The target is a type II toxin-antitoxin system RelE/ParE family toxin from Blastopirellula, possibly a single domain of it: MSRLRYSADAKTDLTNIAAHIAGDEPIAARRWLSKLREKCRFIASQPDIGDVREELGSDIRATALGRYVIYFRHRASGVEIVRILPGDCDPMYQQL

The starting design is a 64-residue minibinder: QFDFSFSSEDLRKFFLTNMAARAKRLLKEAKKSGGLSKEEMKKILKEAAKEAREFVMEMLEEEQ

In silico complex, binder last:
């Protein structure tokens, strides 16, 4: 069974994105969080999904969720969500 | 399937950040109709906290 975890930075990313959306439309924030969790479960169930991004670090992969990109990696215990960043954000300038 | 990965500190931060965002929205909307009384301010803060608490509870249910 593949387990799913969020890094400390990913938890912060998630919190800030949800708050940003909730500031405009609370129902949209709930919908976004639901879609994020569904995508993360899918990633955990199919670990070969996404594009390899070795320039960002060993075992880093990326896949899209709307205007955001989910960065993740495989661990011995399962999948770790590393960062969730806007699609127009350059991950090389973010700490991964 | 899913492991519980959020500590009580993580949930507190999530709650407070989302409560603040919701309160800001409600205060902005209320301010359009004039000044705010202490009672109106308290009502807005209680509503924002309720919304944020329900949001946190949905998050916990998804991890189970």
């Amino acid at each position: 069974m593949s387990r799913l975890r969020y890094s400390a930075d990913a938890k912060t990313d998630l919190t800030n994105i949800a708050a940003h959306i909730a500031g405009d439309e609370p129902i949209a924030a709930r919908r976004w969080l639901s879609k994020l969790r569904e995508k993360c479960r899918f990633i955990a169930s199919q670990p070969d999904i996404g594009d390899v991004r070795e320039e960002l670090g060993s075992d880093i992969r990326a896949t899209a969720l709307g205007r955001y990109v989910i960065y993740f990696r495989h661990r011995a215990s399962g999948v770790e969500i590393v960062r969730i960043l806007p699609g127009d954000c350059d991950p090389m300038y973010q700490q991964l | 399937q899913f492991d519980f990965s959020f500590s009580s500190e993580d949930l507190r931060k999530f709650f407070l950040t989302n409560m603040a965002a919701r309160a800001k929205r409600l205060l902005k909307e209320a301010k359009k109709s004039g000044g705010l009384s202490k009672e109106e301010m308290k009502k807005i803060l209680k509503e924002a906290a309720k919304e944020a608490r329900e949001f946190v509870m949905e998050m916990l249910e998804e991890e189970q």

Everything said here about binding, structures and outcomes alike, is computed rather than measured.

The site on the target has a strand segment (R3 to Y6) and a helical face. That face combines a largely nonpolar patch (L14, A18, A19, A22, P26, A29, L33) with the basic residues K11, R30, R37 and R41.

In the starting binder, loop residues S5 and F6 lie along the target's strand and K11. From helix 1, D10 forms a salt bridge with target K11, F14 covers target L14, T15 and A18, and T17, N18, A21, R22 and R25 follow the target surface from T15 to P26. From helix 2, F55 rests on the nonpolar patch and E58 pairs with target R30. Binder M59 and the loop residue E62 meet target R37. Each candidate is compared with the parent, the best design up to that point.

## Candidate 1

With D3Y, F55Y and E62D, the binder is predicted to bind more weakly. It cannot be placed reliably, so only the old contacts offer clues. Binder F55 lies against target A18, A29, R30 and L33, where a tyrosine hydroxyl might be buried without a hydrogen-bond partner. Either loop substitution could also contribute.

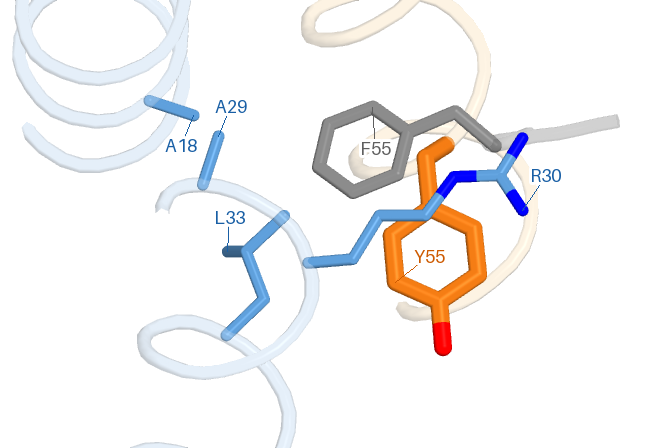
Binder F55Y beside target A18, A29, R30 and L33, with the old side chain gray, the new one orange and target residues blue. These views use one predicted model apiece and draw its polar contacts as dashes; only those that persist from model to model count as bonds in the text.

## Candidate 2

A21D, R25I and E62P bring a large predicted loss, again without a dependable pose. Aspartate puts a charge where binder A21 meets the methyl group of target A19, and isoleucine lacks the reach of binder R25 toward target G23 and P26. Proline may distort the loop backbone that hydrogen-bonds to target R41.

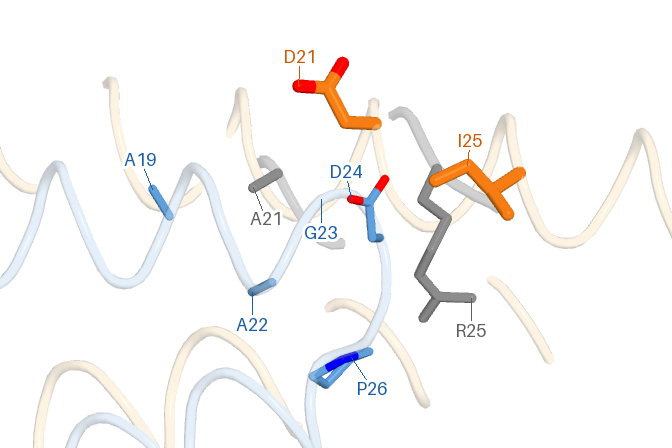
Binder R25I and A21D with target A19, A22, G23, D24 and P26.

## Candidate 3

F6P, F55I and M59D give a design predicted to bind far more weakly, and its position on the target is uncertain. Proline removes the ring that lies on target Y6 and K11, while aspartate puts a charge in place of the methionine against target R37. Isoleucine, branched close to the backbone, may fit helix 2 poorly. These effects cannot be separated.

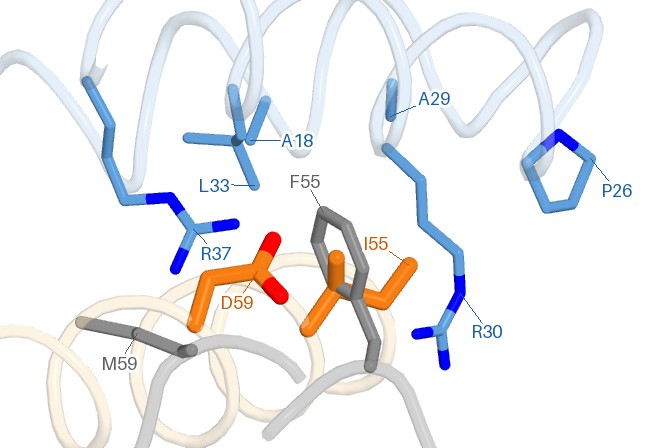
Binder F55I and M59D with target A18, A29, R30, L33 and R37.

## Candidate 4

D3E, K13R and N18V come next, and the modelled interface improves. In helix 1, K13 only grazes target T15, whereas R13 hydrogen-bonds to target T12. Binder V18 keeps the contact with target A19, which plausibly suits valine better than a polar amide. Binder E3 finds no stable partner.

Elsewhere, binder R22 gains a hydrogen bond to the target G23 backbone, and binder R25 and E54 form salt bridges with target D24 and R30 respectively, although some packing on target P26 and R37 goes. All three substitutions pass into the new parent.

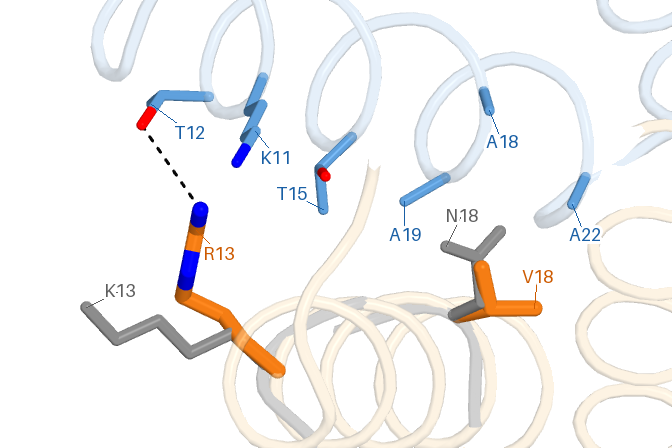
Binder N18V and K13R with target T12, T15, A18 and A19.

## Candidate 5

Q1K, F2L and S5A, all in the opening loop, leave predicted binding essentially unchanged. Binder position 1 stays free of the target, and L2 gives up phenylalanine's contact with target L4. Binder A5 touches target Y6 but lacks the parent's backbone hydrogen bond to target K11. This end of the binder appears tolerant, and the parent stays.

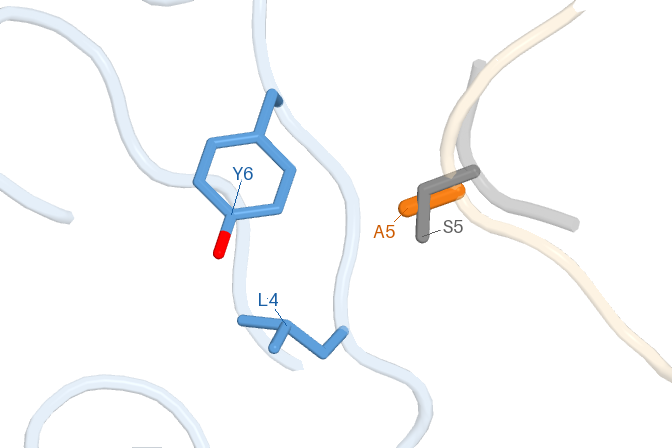
Binder S5A with target L4 and Y6.

## Candidate 6

Under F6Y, R13K and E62D, the modelled interface deteriorates. The binder's new tyrosine keeps target K11 but loses target Y6, and lysine at position 13 drops the hydrogen bond to target T12. Binder D62 adds a salt bridge with target R41 to the one with R37, which apparently does not compensate.

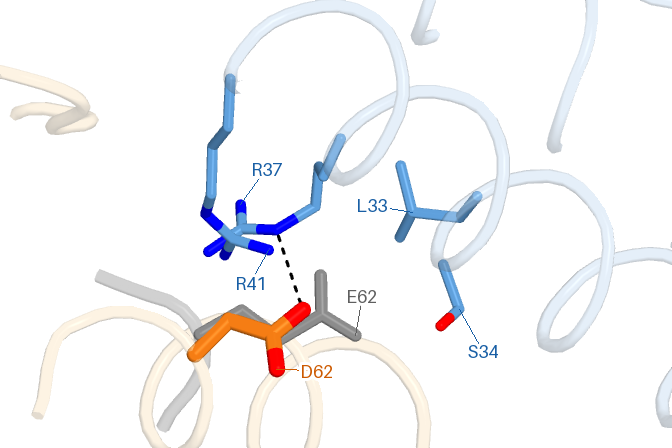
Binder E62D with target L33, S34, R37 and R41.

## Candidate 7

S5Y and R13F produce a predicted loss. Binder Y5 spreads over target L4 and Y6 and retains its backbone hydrogen bond to target K11. Binder F13 leans on target T15 but cannot hydrogen-bond to T12. As in candidate 6, losing that bond is a possible cause, though the bulkier loop residue may also matter.

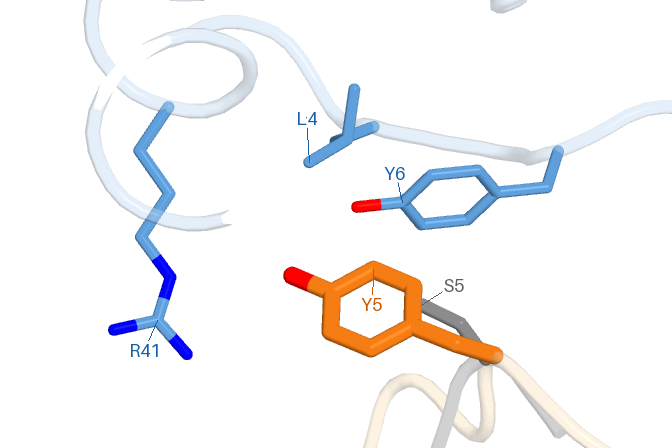
Binder S5Y with target L4, Y6 and R41.

## Candidate 8

The design carrying F2H and A21M is predicted to bind more weakly. Binder H2 lets go of target L4, while M21 still meets target A19. Candidate 5 loses the same L4 contact without a net cost, so suspicion falls on methionine. Its bulk may shift helix 1, which would explain why binder R13 loses its hydrogen bond to target T12.

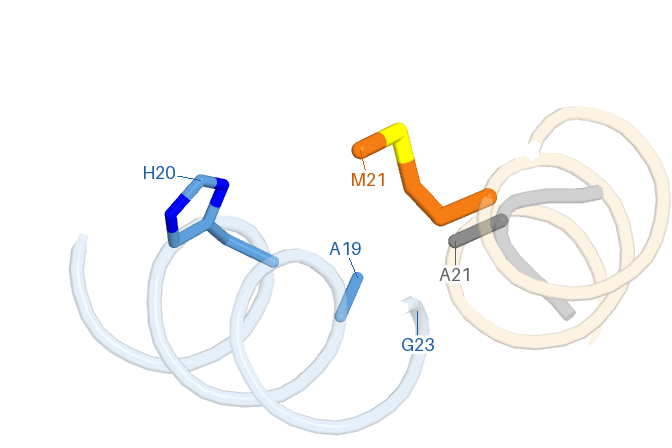
Binder A21M with target A19, H20 and G23.

## Candidate 9

D10K and R22Q lead to a large predicted loss, with no trustworthy placement of the binder. The first turns the salt-bridge partner of target K11 into a like charge, which probably repels it. The second shortens the side chain that lies across target A22, G23 and P26 and hydrogen-bonds to the G23 backbone. Helix 1 may thus lose its hold in two places.

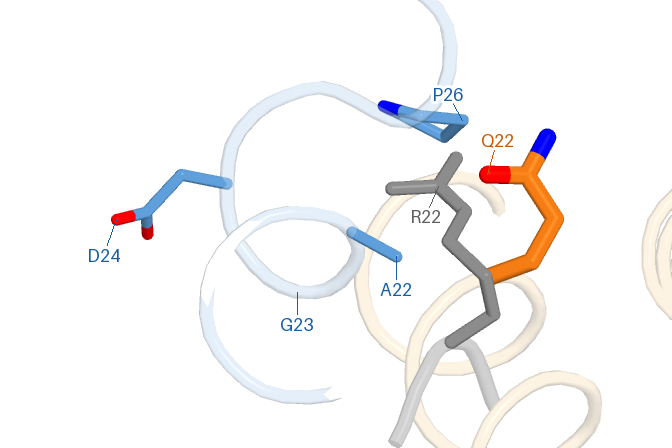
Binder R22Q with target A22, G23, D24 and P26.

## Candidate 10

With F55L and E61K in helix 2, the modelled interface improves greatly. In the parent, F55 touches target A22, A29 and R30; L55 sits on A29, R30 and L33. Binder E58 also comes onto target L33, while losing its salt bridge with target R30. The smaller leucine may let the helix settle better on the nonpolar patch. Binder K61 only brushes target R37, but its share cannot be excluded. Both substitutions enter the new parent.

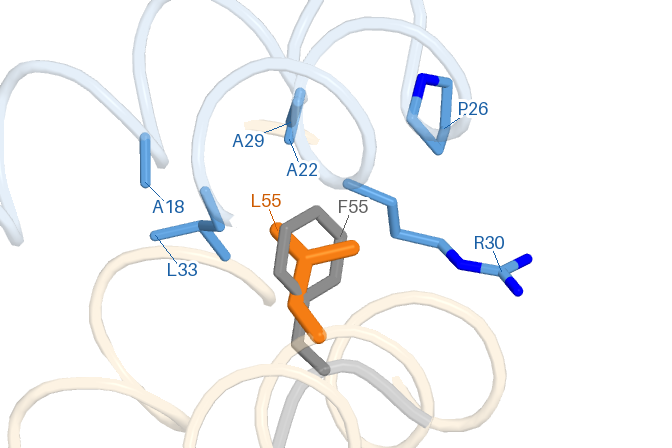
Binder F55L with target A22, A29, R30 and L33.

## Candidate 11

R13I and F14Y yield a binder predicted to bind much more weakly, and no reliable complex emerges. In this parent, R13 makes only glancing contacts, whereas F14 covers target L14, T15 and A18. A hydroxyl forced into that mostly nonpolar spot is a plausible cause, although isoleucine could also disturb helix 1.

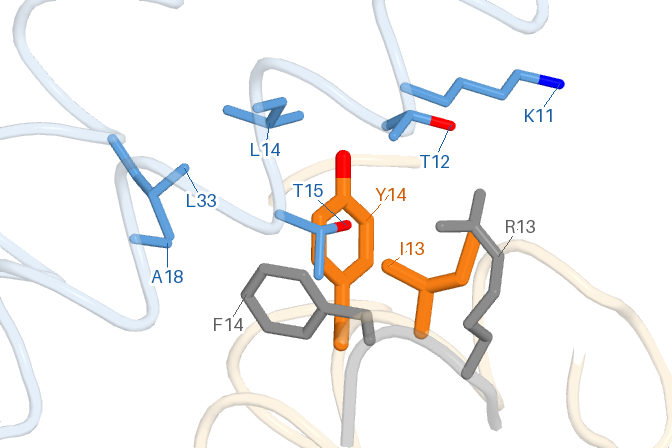
Binder F14Y and R13I with target T12, L14, T15 and A18.

## Candidate 12

A large predicted loss follows R13F, A21L and E62D. Binder F13 has no lasting contact, L21 remains on target A19, and D62 pairs with target R37 and R41. Farther away, binder S5 and F6 lose their interactions with target Y6, and D10 loses its packing against target K11. The larger helix 1 side chains may displace the binder enough to loosen its opening loop.

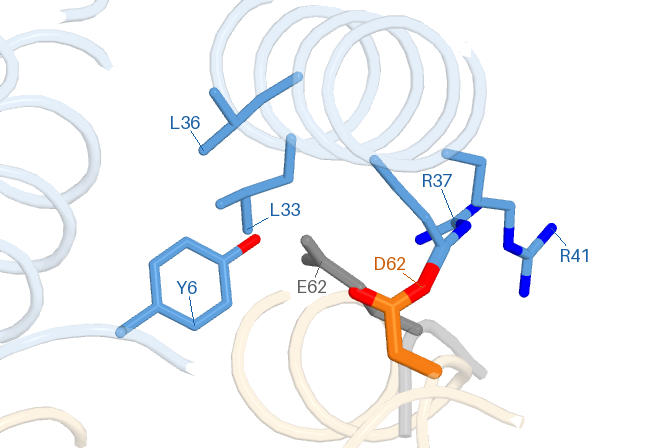
Binder E62D with target Y6, L33, R37 and R41.

## Candidate 13

A21T and R22M make the modelled interface deteriorate sharply. Binder T21 still touches target A19. Binder M22 rests on target A22 and P26 but cannot donate arginine's hydrogen bond to the G23 backbone, and binder F2 leaves target L4. The missing bond, the branched residue at position 21, or both may be responsible.

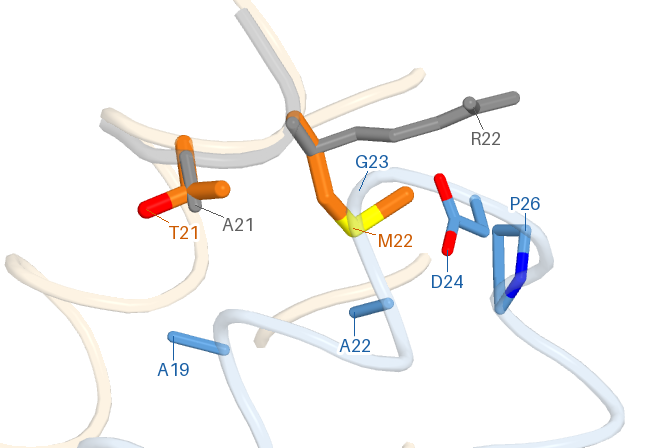
Binder R22M and A21T with target A19, A22, G23 and P26.

## Candidate 14

S5N, E40V and E62D make no appreciable difference to predicted binding. Binder N5 preserves serine's hydrogen bonds to target Y6 and K11 and adds packing on target R5 and Y6. Binder position 40, in helix 2, stays out of the interface, and D62 again pairs with target R37 and R41. The added contacts do not explain the flat outcome, and the parent is kept.

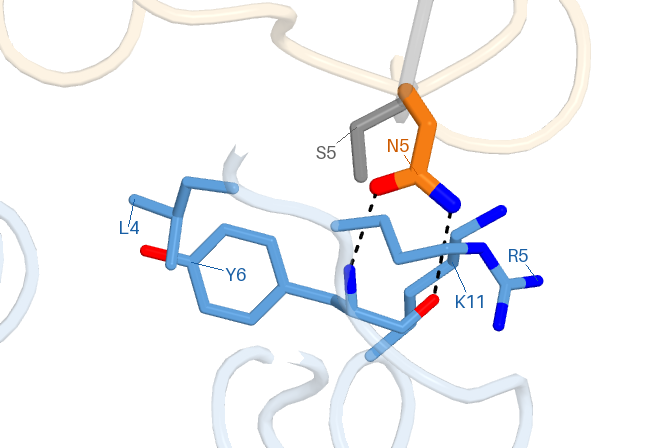
Binder S5N with target L4, R5, Y6 and K11.

## Candidate 15

F2M, M59L and E62D give a predicted gain. Binder M2 holds target L4 but no longer reaches R41. Binder M59 lies against target L14 and L33, which L59 only skims. Where E62 simply rests on target R37, D62 forms salt bridges with target R37 and R41.

Those bridges also occur in unchanged and weaker candidates, so they do not guarantee a gain. Perhaps the substitutions at positions 2 and 59 help aspartate settle against target R41. All three are carried into the new parent.

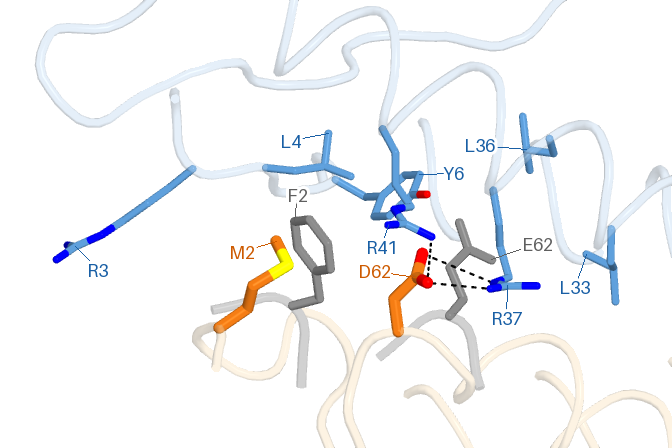
Binder E62D and F2M with target L4, Y6, R37 and R41.

## Candidate 16

R22H, with the reversions L55F and D62E, gives a design predicted to bind far more weakly. Binder H22 touches target A22 and P26 without the hydrogen bond to G23, and E62 trades the salt bridges for a hydrogen bond to target Y6. Binder F55 reaches target A18, while binder F14 and V18 lose target A18 and A19 respectively. This suggests that the larger ring crowds helix 1, though any of the substitutions could contribute.

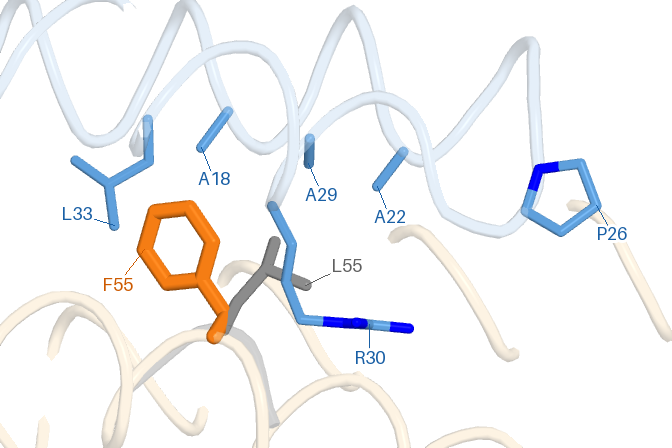
Binder L55F with target A18, A29, R30 and L33.

## Candidate 17

With S5W, F14S and D62Q, the modelled interface deteriorates severely. Binder W5 keeps the loop's hydrogen bonds. Binder S14 hydrogen-bonds to target T15, but the ring that covered target L14, T15, A18 and L33 is gone. Neutral Q62 cannot form salt bridges with target R37 and R41, and binder E3 and R13 lose their links to target R3 and T12. The new hydrogen bonds, including one from Q62 to the target L33 backbone, seem a poor exchange for nonpolar burial and charge pairing.

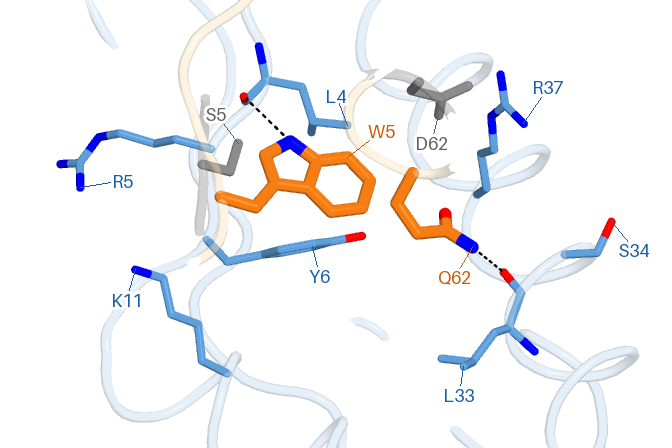
Binder S5W and D62Q with target L4, K11, L33 and R37.

## Candidate 18

After M2W, S5K and E54D, predicted binding stays about level. Binder W2 leaves target L4, while K5 lies along target L4 and Y6 and keeps its backbone hydrogen bond to target K11. Binder D54 maintains the salt bridge with target R30, suggesting that either acid serves there. The parent is retained.

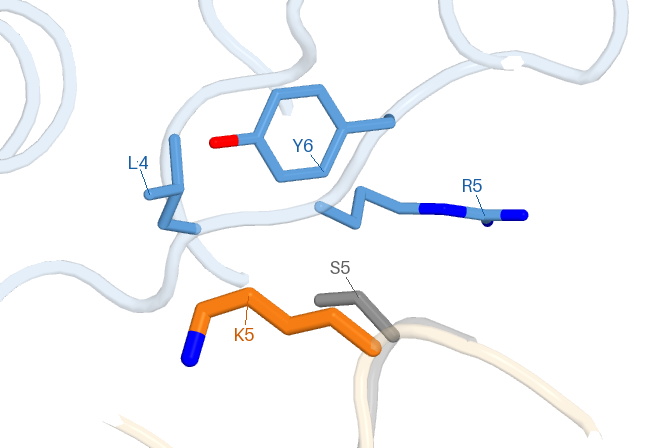
Binder S5K with target L4, R5 and Y6.

## The final design and what the target wants

Candidate 15 is the best design overall. It carries F2M, D3E, K13R, N18V, F55L, M59L, E61K and E62D, has a confidently modelled interface, and is predicted to bind far more tightly than the start.

Its sequence is: QMEFSFSSEDLRRFFLTVMAARAKRLLKEAKKSGGLSKEEMKKILKEAAKEARELVMELLKDEQ

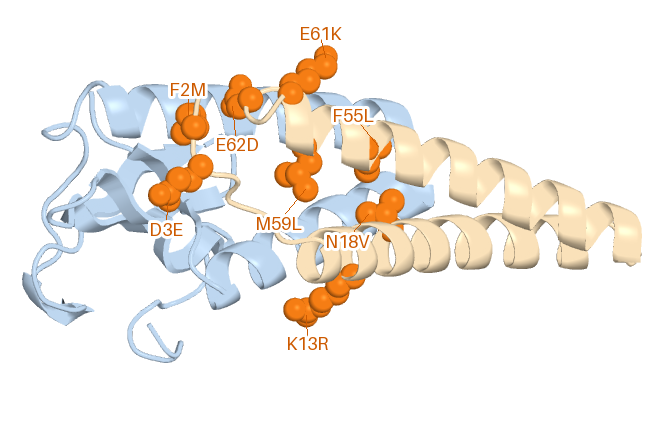
The final complex, with the target pale blue, the binder pale orange and side chains that differ from the start as orange spheres.

Because the substitutions come in groups, preferences at single positions are inferences. The predictions favor a nonpolar center, with binder F14 over target L14, T15, A18 and L33, and binder L55 against target A29, R30 and L33. They favor compact V18 and A21 facing target A19, and F6 against target Y6, K11 and L14.

Around that center, they favor acids opposite the target's basic residues: D10 for K11, either acid at position 54 for R30, and D62, in the company of M2 and L59, for R37 and R41. Binder arginines at 13, 22 and 25 suit target T12, the G23 backbone and D24 respectively.

Binder positions 2 and 5 tolerate variety, although both candidates with an aromatic residue at 5 show predicted losses. The predictions argue against enlarging binder A21, replacing R13 or R22, reversing the charge at 10, adding a hydroxyl at 14, returning to an aromatic ring at 55, or putting proline at 6 or 62.